User: The target is a plasmid stabilization system protein from Verrucomicrobiota.

Target sequence: MIRELLRSDYFAADFEIAYAWYWRTAGESIARRYLEAVIRSVESLQRIPGQGRPRYFSHPELADIRSWRVAPPFDAHLVFYRCSENAVLLFRLLHGRRNLPSRLLEPPSAD

Starting nanobody sequence: QVQLQESGGGLVQAGGSLRLSCTTSGIRSIFVLSSWFRQAPGEEREFVGAILDVVGLTDYADSVKGRFTISRDNAKNTFYLQMNSLKTEDTAVYYCARTKGGLRQERAAVWGQGTQVTVSS

Backbone model:
Amino acid sequence: MIRELLRSDYFAADFEIAYAWYWRTAGESIARRYLEAVIRSVESLQRIPGQGRPRYFSHPELADIRSWRVAPPFDAHLVFYRCSENAVLLFRLLHGRRNLPSRLLEPPSAD
Amino acid sequence: QVQLQESGGGLVQAGGSLRLSCTTSGIRSIFVLSSWFRQAPGEEREFVGAILDVVGLTDYADSVKGRFTISRDNAKNTFYLQMNSLKTEDTAVYYCARTKGGLRQERAAVWGQGTQVTVSS
């Protein structure tokens, strides 16, 4: 059975903030390549959900989270997700590795 | 299948205003955005503008910049095209669309059936 690919509202907002940042700072062509890289990366997770790195954060709301790098050259962006037998849930899309537990729990912000 | 329904078209005098609405229903796709296109008789379909669903970043065709504004109401699954300072050249069938591949992508995943806008002198 093919797993369903789902996303949280937070993931959608995270993506749009990053896409708009690339659009504003680097232009349409690079923003489009970022979108395509994210799509390729999440489609890979849909096929092979176990390939992402397990993350062991202490906060209870962050249990069973895995991370996956967006395809190069955008590999500073991490997809955080959970998977089950029936679905892959895209939880967050964050740039960089600092303060991840708090950033994973905070609402998306363009700041 | 996602369905799109336009409304708000009609006849308006040059210099006037109209507001088009597009209501969406059905399955949401992960990486699509809301857009407007138009097609005059005998012309190719022309990009009008697009908006991101969450952050509201917009982009517009040069021919409509400063006159047209796209907005959205996600609670109603609706996005809008506010058309001001209308010209006879704006006469066309207007289509809303859910499109893939960025703000300028012209390949729609889903098209509405279109609504006629006629601008008289």
């Amino acid at each position: 059975m093919i797993r369903e690919l789902l996303r949280s509202d937070y993931f959608a907002a995270d993506f749009e903030i990053a896409y708009a940042w690339y659009w504003r700072t680097a232009g349409e062509s690079i923003a489009r390549r970022y979108l395509e890289a994210v799509i390729r990366s999440v489609e890979s997770l849909q096929r092979i959900p176990g390939q992402g790195r397990p993350r062991y954060f202490s906060h209870p709301e962050l249990a069973d989270i895995r991370s996956w790098r967006v395809a190069p050259p955008f590999d500073a962006h991490l997809v955080f997700y959970r998977c089950s037998e029936n679905a892959v849930l895209l939880f967050r899309l964050l740039h960089g590795r600092r303060n991840l537990p708090s950033r994973l729990l905070e609402p998306p912000s363009a700041d | 299948q996602v369905q799109l329904q336009e409304s708000g078209g009609g006849l308006v005098q040059a210099g006037g205003s109209l507001r088009l609405s597009c209501t969406t229903s059905g399955i949401r796709s992960i990486f699509v955005l809301s857009s407007w296109f138009r097609q005059a008789p005998g012309e190719e379909r022309e990009f009008v503008g697009a908006i991101l669903d969450v952050v509201g970043l917009t982009d517009y065709a040069d021919s409509v910049k400063g006159r047209f504004t796209i907005s959205r109401d996600n609670a109603k699954n609706t996005f809008y095209l506010q058309m001001n300072s209308l010209k006879t050249e704006d006469t066309a069938v207007y289509y809303c669309a859910r499109t893939k591949g960025g703000l300028r992508q012209e390949r729609a995943a889903v098209w509405g059936q279109g609504t006629q806008v006629t601008v008289s002198s």

Expert: All structures and binding effects here are predictions rather than measurements, and they may be mistaken.

User: With each chain numbered sequentially, what is the expected effect of the binder swap R28E in CDR1?

Expert: It is expected to enhance binding. Binder R28 sits close to target R7, pairing two positive charges, whereas E28 only grazes that arginine. No salt bridge appears, so the gain probably comes from relieving repulsion. This variant becomes the reference, the best design so far, on which trials are built and judged.

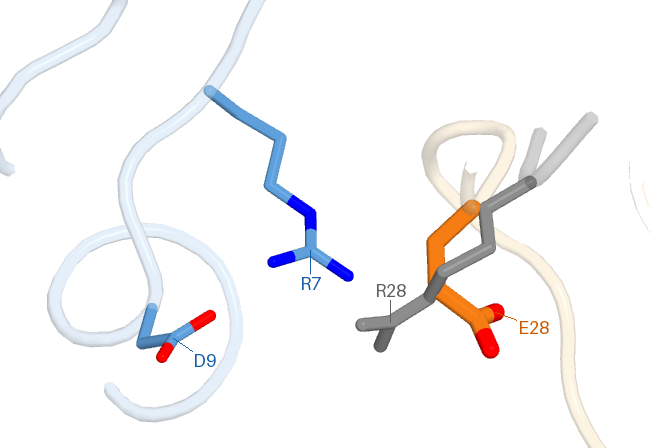
R28E beside target R7 and D9, with the old side chain gray, the new one orange and target residues blue. Only one of the repeated predictions is pictured each time, with dashes for its possible hydrogen bonds; only those that persist from model to model count as bonds in the text.

User: Does L52Y, in CDR2, gain or lose affinity compared with the reference?

Expert: It loses a great deal of predicted affinity. L52 rests against target E16 and Y19, but with tyrosine the binder cannot be placed reliably. The larger, rigid ring may not fit against this helix. L52 stays.

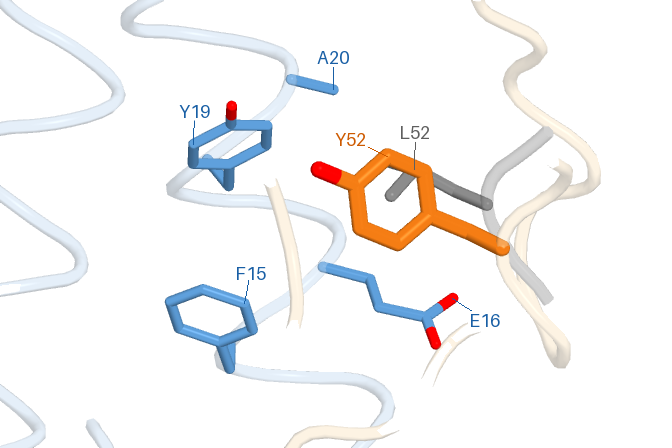
L52Y with target F15, E16, Y19 and A20.

User: Is binding preserved with G102I in CDR3?

Expert: No, it is predicted to fall sharply. G102 just brushes target Y19 and L35, and the isoleucine variant has no dependable docking. A branched side chain could crowd the site or prevent a backbone shape that glycine allows. The reference keeps G102.

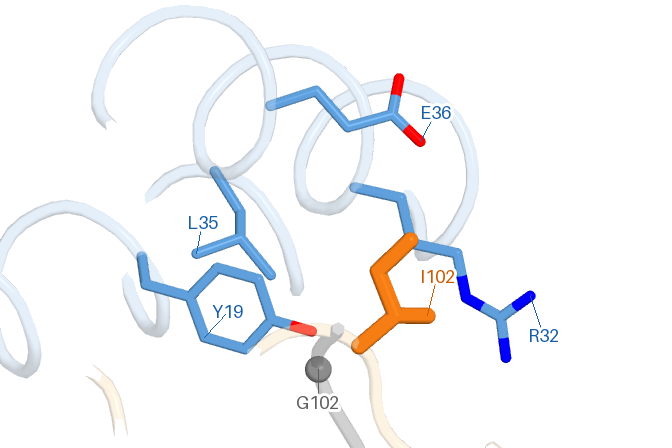
G102I with target Y19, R32, L35 and E36.

User: What should F31P, in CDR1, do to binding?

Expert: It is expected to strengthen it. F31 contacts a hydrophobic patch of target F11, F15, L35, V38, I39 and V42, while proline reaches only F15, V38 and I39. Binder I30 also leaves target R7. In return, binder E28 gains a backbone hydrogen bond to target R7, and binder S29 lies against target L5 and hydrogen bonds to its backbone. Proline may shape the loop to meet this strand. F31P joins R28E in the reference.

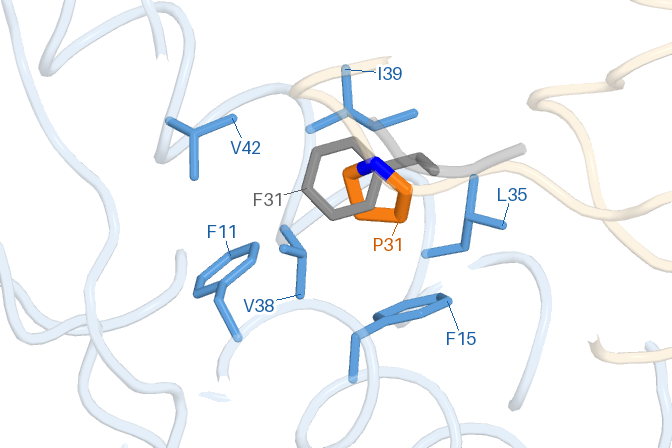
F31P with target F11, F15, L35, V38, I39 and V42.

User: Does the neighboring swap I30F raise or lower affinity?

Expert: It lowers modelled affinity greatly. I30 contacts target I39, while phenylalanine meets V42 instead. Binder P31 loses target V38 and I39, although binder R104 picks up target E28. The ring seems to push the loop off part of the hydrophobic patch, and I30 is retained.

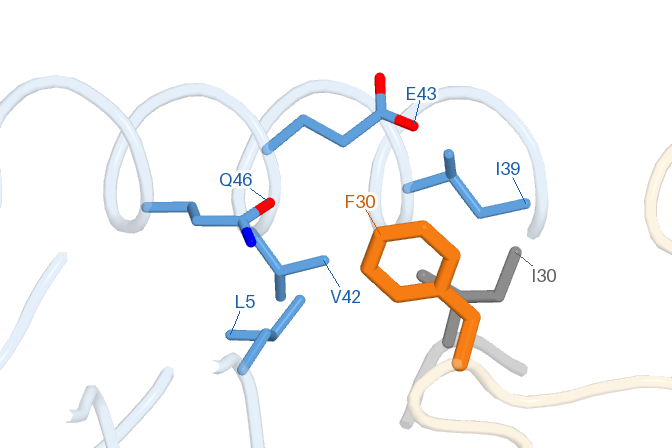
I30F with target L5, I39, V42, E43 and Q46.

User: Does binding hold up with L33Q in CDR1?

Expert: No, the prediction is much weaker binding. L33 leans on target Y19, and glutamine leaves the binder's placement uncertain. A polar amide is probably a poor substitute for leucine against that aromatic ring. The swap is dropped.

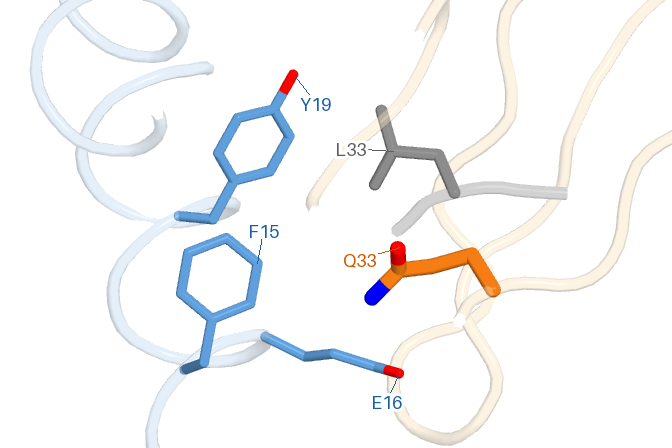
L33Q with target F15, E16 and Y19.

User: What is the expected effect of L33M?

Expert: Essentially none is expected. Methionine contacts target Y19 as leucine does, which suggests that nonpolar character matters more here than exact shape. Binder S29, I30 and P31 lose contact with target L6, I39 and V38, respectively, at no evident cost. The reference keeps L33.

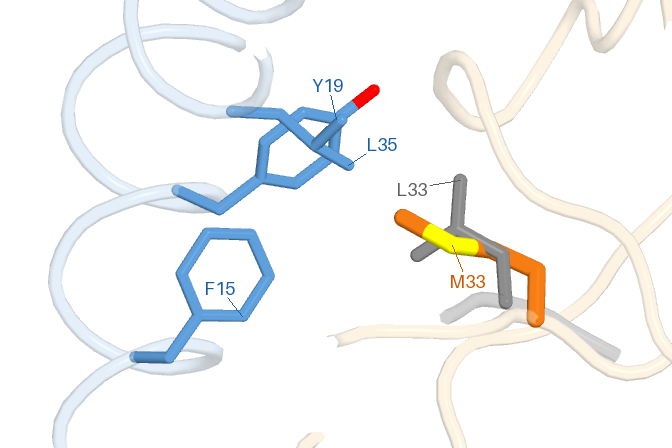
L33M with target F15, Y19 and L35.

User: Does Q105P, in CDR3, gain or lose affinity?

Expert: It is computed to lose heavily. Q105 lies along target R32, whereas proline makes no lasting contact, and binder P31 also loses target I39. Removing the long polar side chain and restricting the backbone may both contribute. Q105 stays.

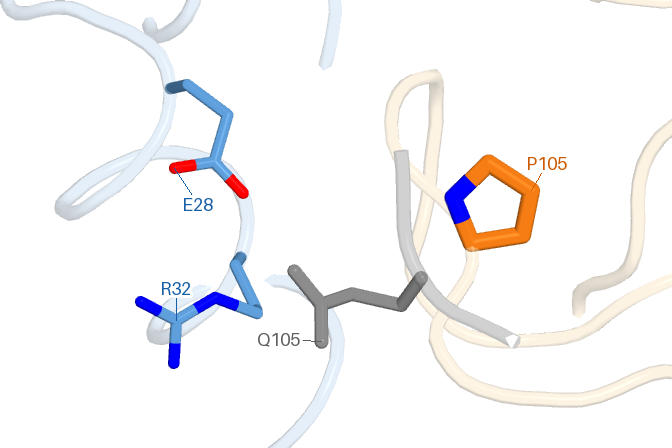
Q105P with target E28 and R32.

User: Is binding preserved with D59I in CDR2?

Expert: No, predicted binding is greatly reduced. D59 sits against target W23, and the isoleucine variant yields no trustworthy complex. A hydrophobic residue might seem a natural partner for tryptophan, so this contact does not explain the loss. D59 is kept.

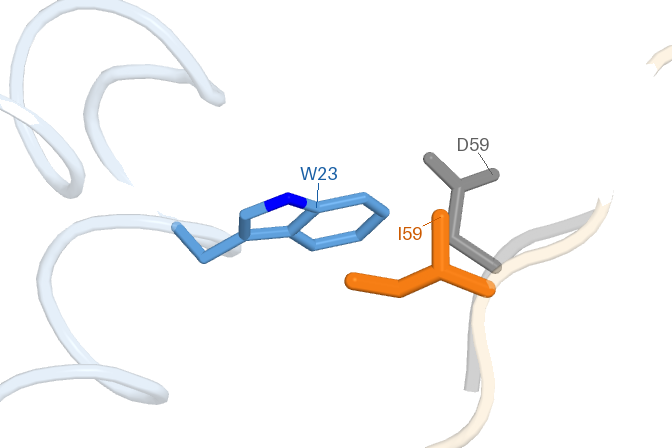
D59I laid onto the earlier design's pose, with target W23.

User: How is S29Y, in CDR1, expected to affect binding?

Expert: It is expected to diminish it severely. Tyrosine still touches target L5 and L6 but lacks serine's hydrogen bond to the L5 backbone. Binder P31 trades target I39 for F11, while binder K100 gains I39. A small hydroxyl-bearing side chain appears to suit this strand better than a bulky one, and S29 remains.

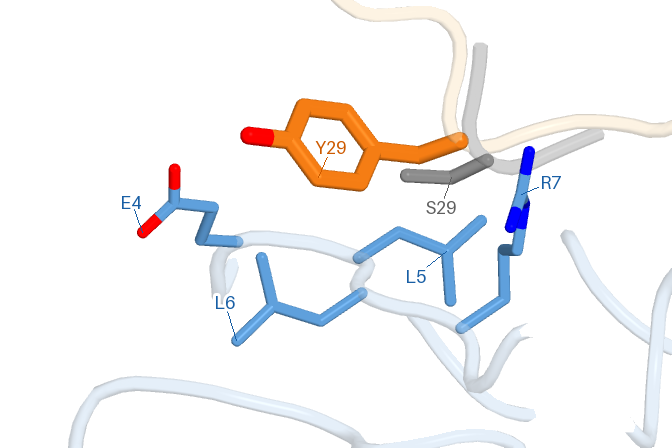
S29Y with target E4, L5, L6 and R7.

User: Does affinity rise or fall with I27W in CDR1?

Expert: It falls in the prediction. Both side chains only skim target R7, so the larger ring adds little, while binder I30 loses target I39. Tryptophan may disturb how the nearby loop sits. The reference is unchanged.

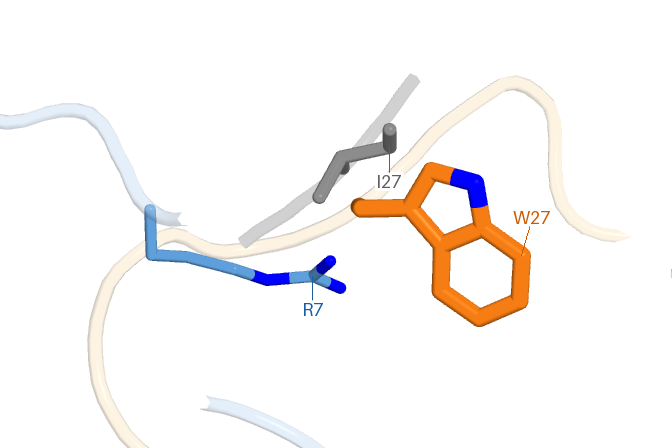
I27W with target R7.

User: Is binding maintained with P31A?

Expert: No, it is modelled as far weaker. Alanine gives up proline's contacts with target F15, V38 and I39, and the binder shifts. Binder E28 and S29 lose their hydrogen bonds to target R7 and L5, and S29 leaves L6, forming a backbone hydrogen bond to R7 instead. Binder V32 meets target F15, and binder R98 comes near the like-charged target R7. Proline apparently keeps the loop aligned, and it stays.

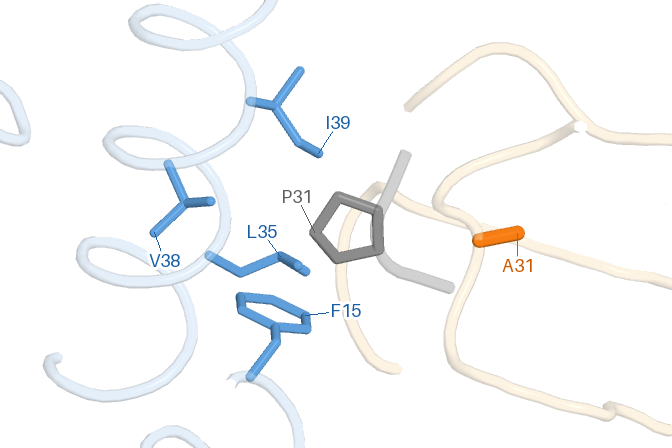
P31A with target F15, L35, V38 and I39.

User: What effect is expected from G102S?

Expert: A large drop in binding is expected. Where glycine lightly touches target Y19 and L35, serine contacts R32. Binder L103 loses its backbone hydrogen bond to target Y19, and binder Q105 and I30 lose target R32 and I39, respectively. A new salt bridge from binder K100 to target E43 does not compensate. Together with the isoleucine trial, this suggests that even a small side chain distorts the loop. G102 is retained.

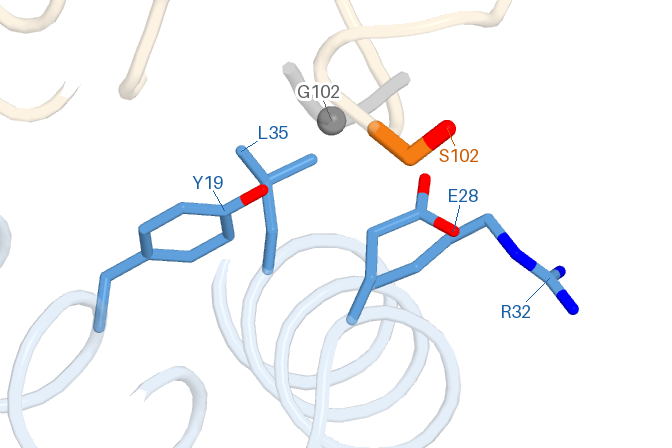
G102S with target Y19, E28, R32 and L35.

User: Does V54W, in CDR2, gain or lose affinity?

Expert: It loses much of its predicted affinity. V54 nestles against target A13 and E16 and makes a backbone hydrogen bond to E16. With tryptophan, no reliable binding arrangement emerges, perhaps because the loop runs too close to the helix to admit such bulk. V54 stays.

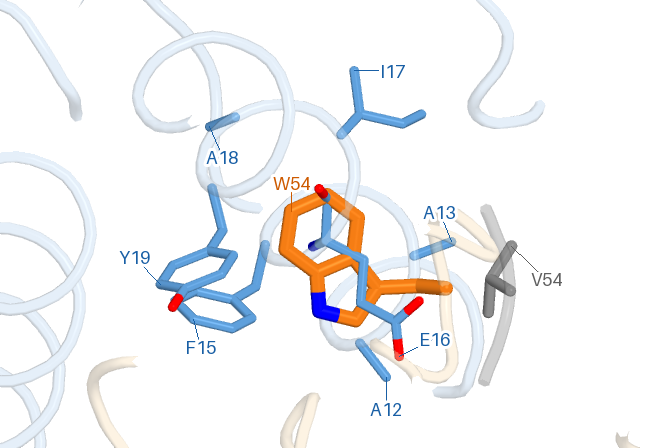
V54W laid onto the earlier design's pose, with target residues including A13, E16 and I17.

User: Is binding preserved with L103M in CDR3?

Expert: It is predicted to be preserved and improved. Like leucine, methionine rests on target Y19 and W23 and makes a backbone hydrogen bond to Y19. The unchanged contacts do not explain the gain, though a flexible, sulfur-containing chain may fit the two rings more closely. L103M joins R28E and F31P in the reference.

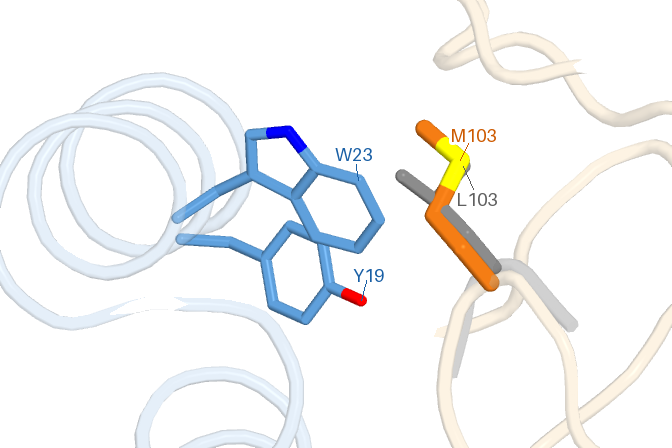
L103M with target Y19 and W23.

User: What is K100L, also in CDR3, expected to do?

Expert: It is expected to weaken binding greatly. K100 hardly reaches target L35 and I39, while leucine settles against I39. However, binder I30 loses that same residue, and binder R107 loses its salt bridge with target E36. The added hydrophobic contact seems to displace more useful ones, and K100 remains.

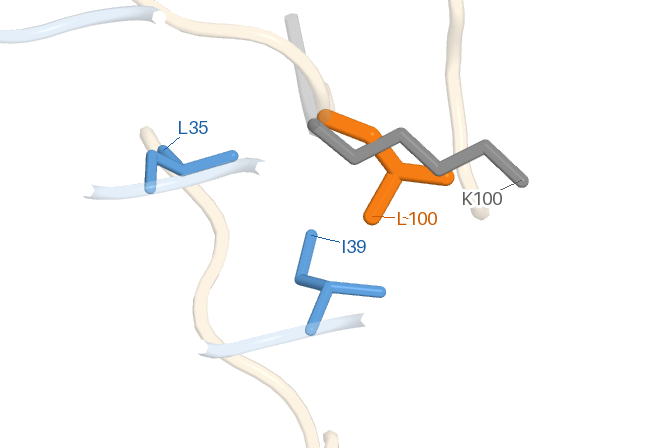
K100L with target L35 and I39.

User: Does D53S, in CDR2, gain or lose affinity?

Expert: Neither; computed affinity is about the same. Serine keeps the backbone hydrogen bond to target E16 and removes a negative charge near that glutamate. The repulsion presumably costs little, and the backbone interaction works with either side chain. The reference keeps D53.

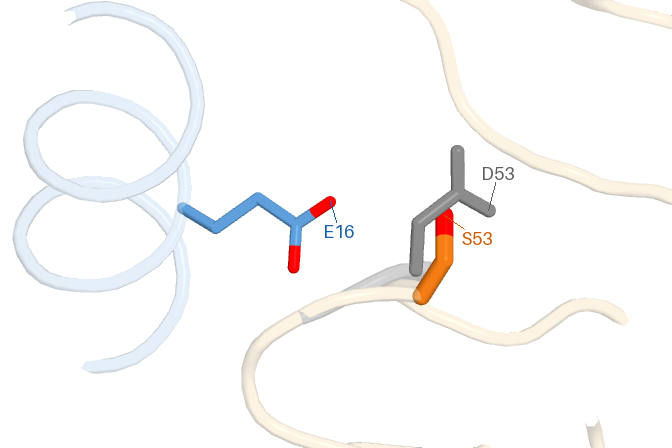
D53S with target E16.

User: Does binding hold up with P31H?

Expert: No, it drops steeply in the prediction. Histidine finds no stable contact to replace proline's with target F15, V38 and I39. As with alanine, binder E28 loses its backbone hydrogen bond to target R7, while binder S29 gives up its L5 hydrogen bond and L6 contact and bonds to R7. This again suggests that contact with the hydrophobic patch and alignment along the strand are linked. P31 stays.

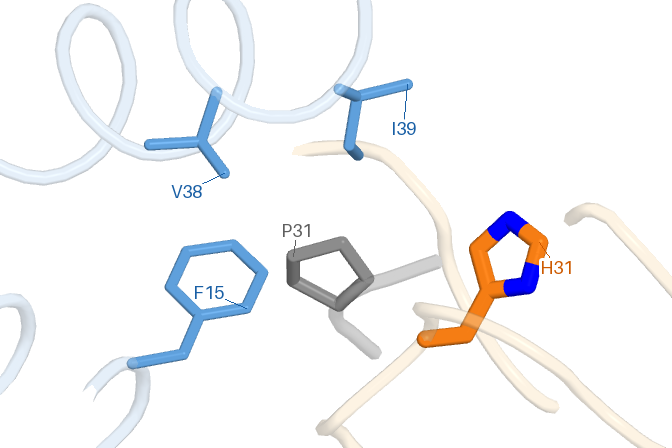
P31H with target F15, V38 and I39.

User: What is the expected effect of I27F?

Expert: No appreciable change in binding is expected. Phenylalanine lies against target R7, which isoleucine only grazes, but the contact brings no clear benefit. Unlike tryptophan, it leaves binder I30 on target I39, which may be why it is tolerated. I27 is kept.

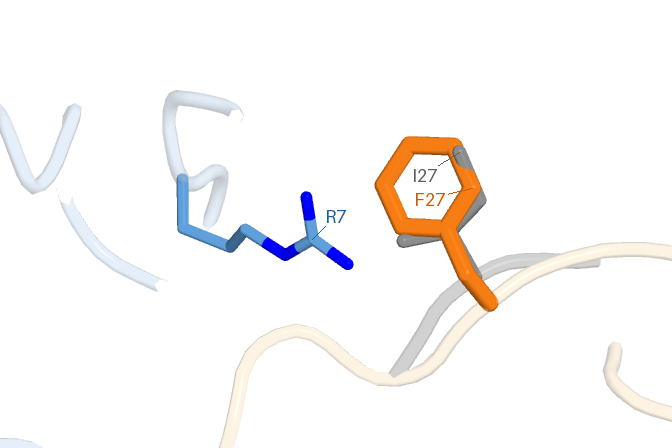
I27F with target R7.

User: Which design ranks highest overall?

Expert: The reference carrying R28E, F31P and L103M, which has a confidently modelled interface and is predicted to bind far better than the start.

Its sequence: QVQLQESGGGLVQAGGSLRLSCTTSGIESIPVLSSWFRQAPGEEREFVGAILDVVGLTDYADSVKGRFTISRDNAKNTFYLQMNSLKTEDTAVYYCARTKGGMRQERAAVWGQGTQVTVSS

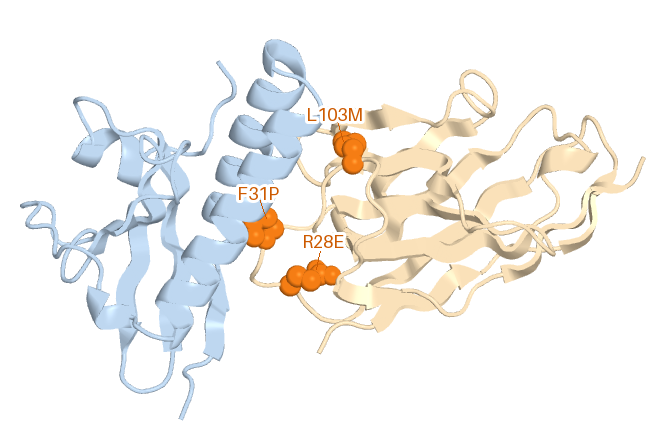
The whole final complex, with the target pale blue, the binder pale orange and the side chains that differ from the start as orange spheres.

User: What does this target want from a binder?

Expert: The predictions favor a CDR1 that meets both the target's L5 to R7 strand and its hydrophobic patch at F15, V38 and I39. On the binder, that means glutamate over arginine at 28, a small hydrogen-bonding serine at 29, isoleucine at 30 and proline at 31.

Along the target helix from A13 to W23, they favor moderately sized nonpolar binder residues: leucine or methionine at 33, L52, V54 and M103, with V55 and L57 making contacts that no trial tests. Backbone hydrogen bonds link binder positions 53 to 55 with target E16, and 103 with target Y19. Binder G102 is best left without a side chain. D59 and Q105 are preferred to their nonpolar replacements, with Q105 hydrogen bonding to target E28 and binder R107 pairing with target E36.

The predictions argue against aromatic bulk at binder positions 29, 30, 52 and 54, tryptophan at 27, alanine or histidine at 31, glutamine at 33 and leucine at 100. A swap is best judged by its effect on the whole interface, since a residue with fewer contacts of its own can let its neighbors make better ones.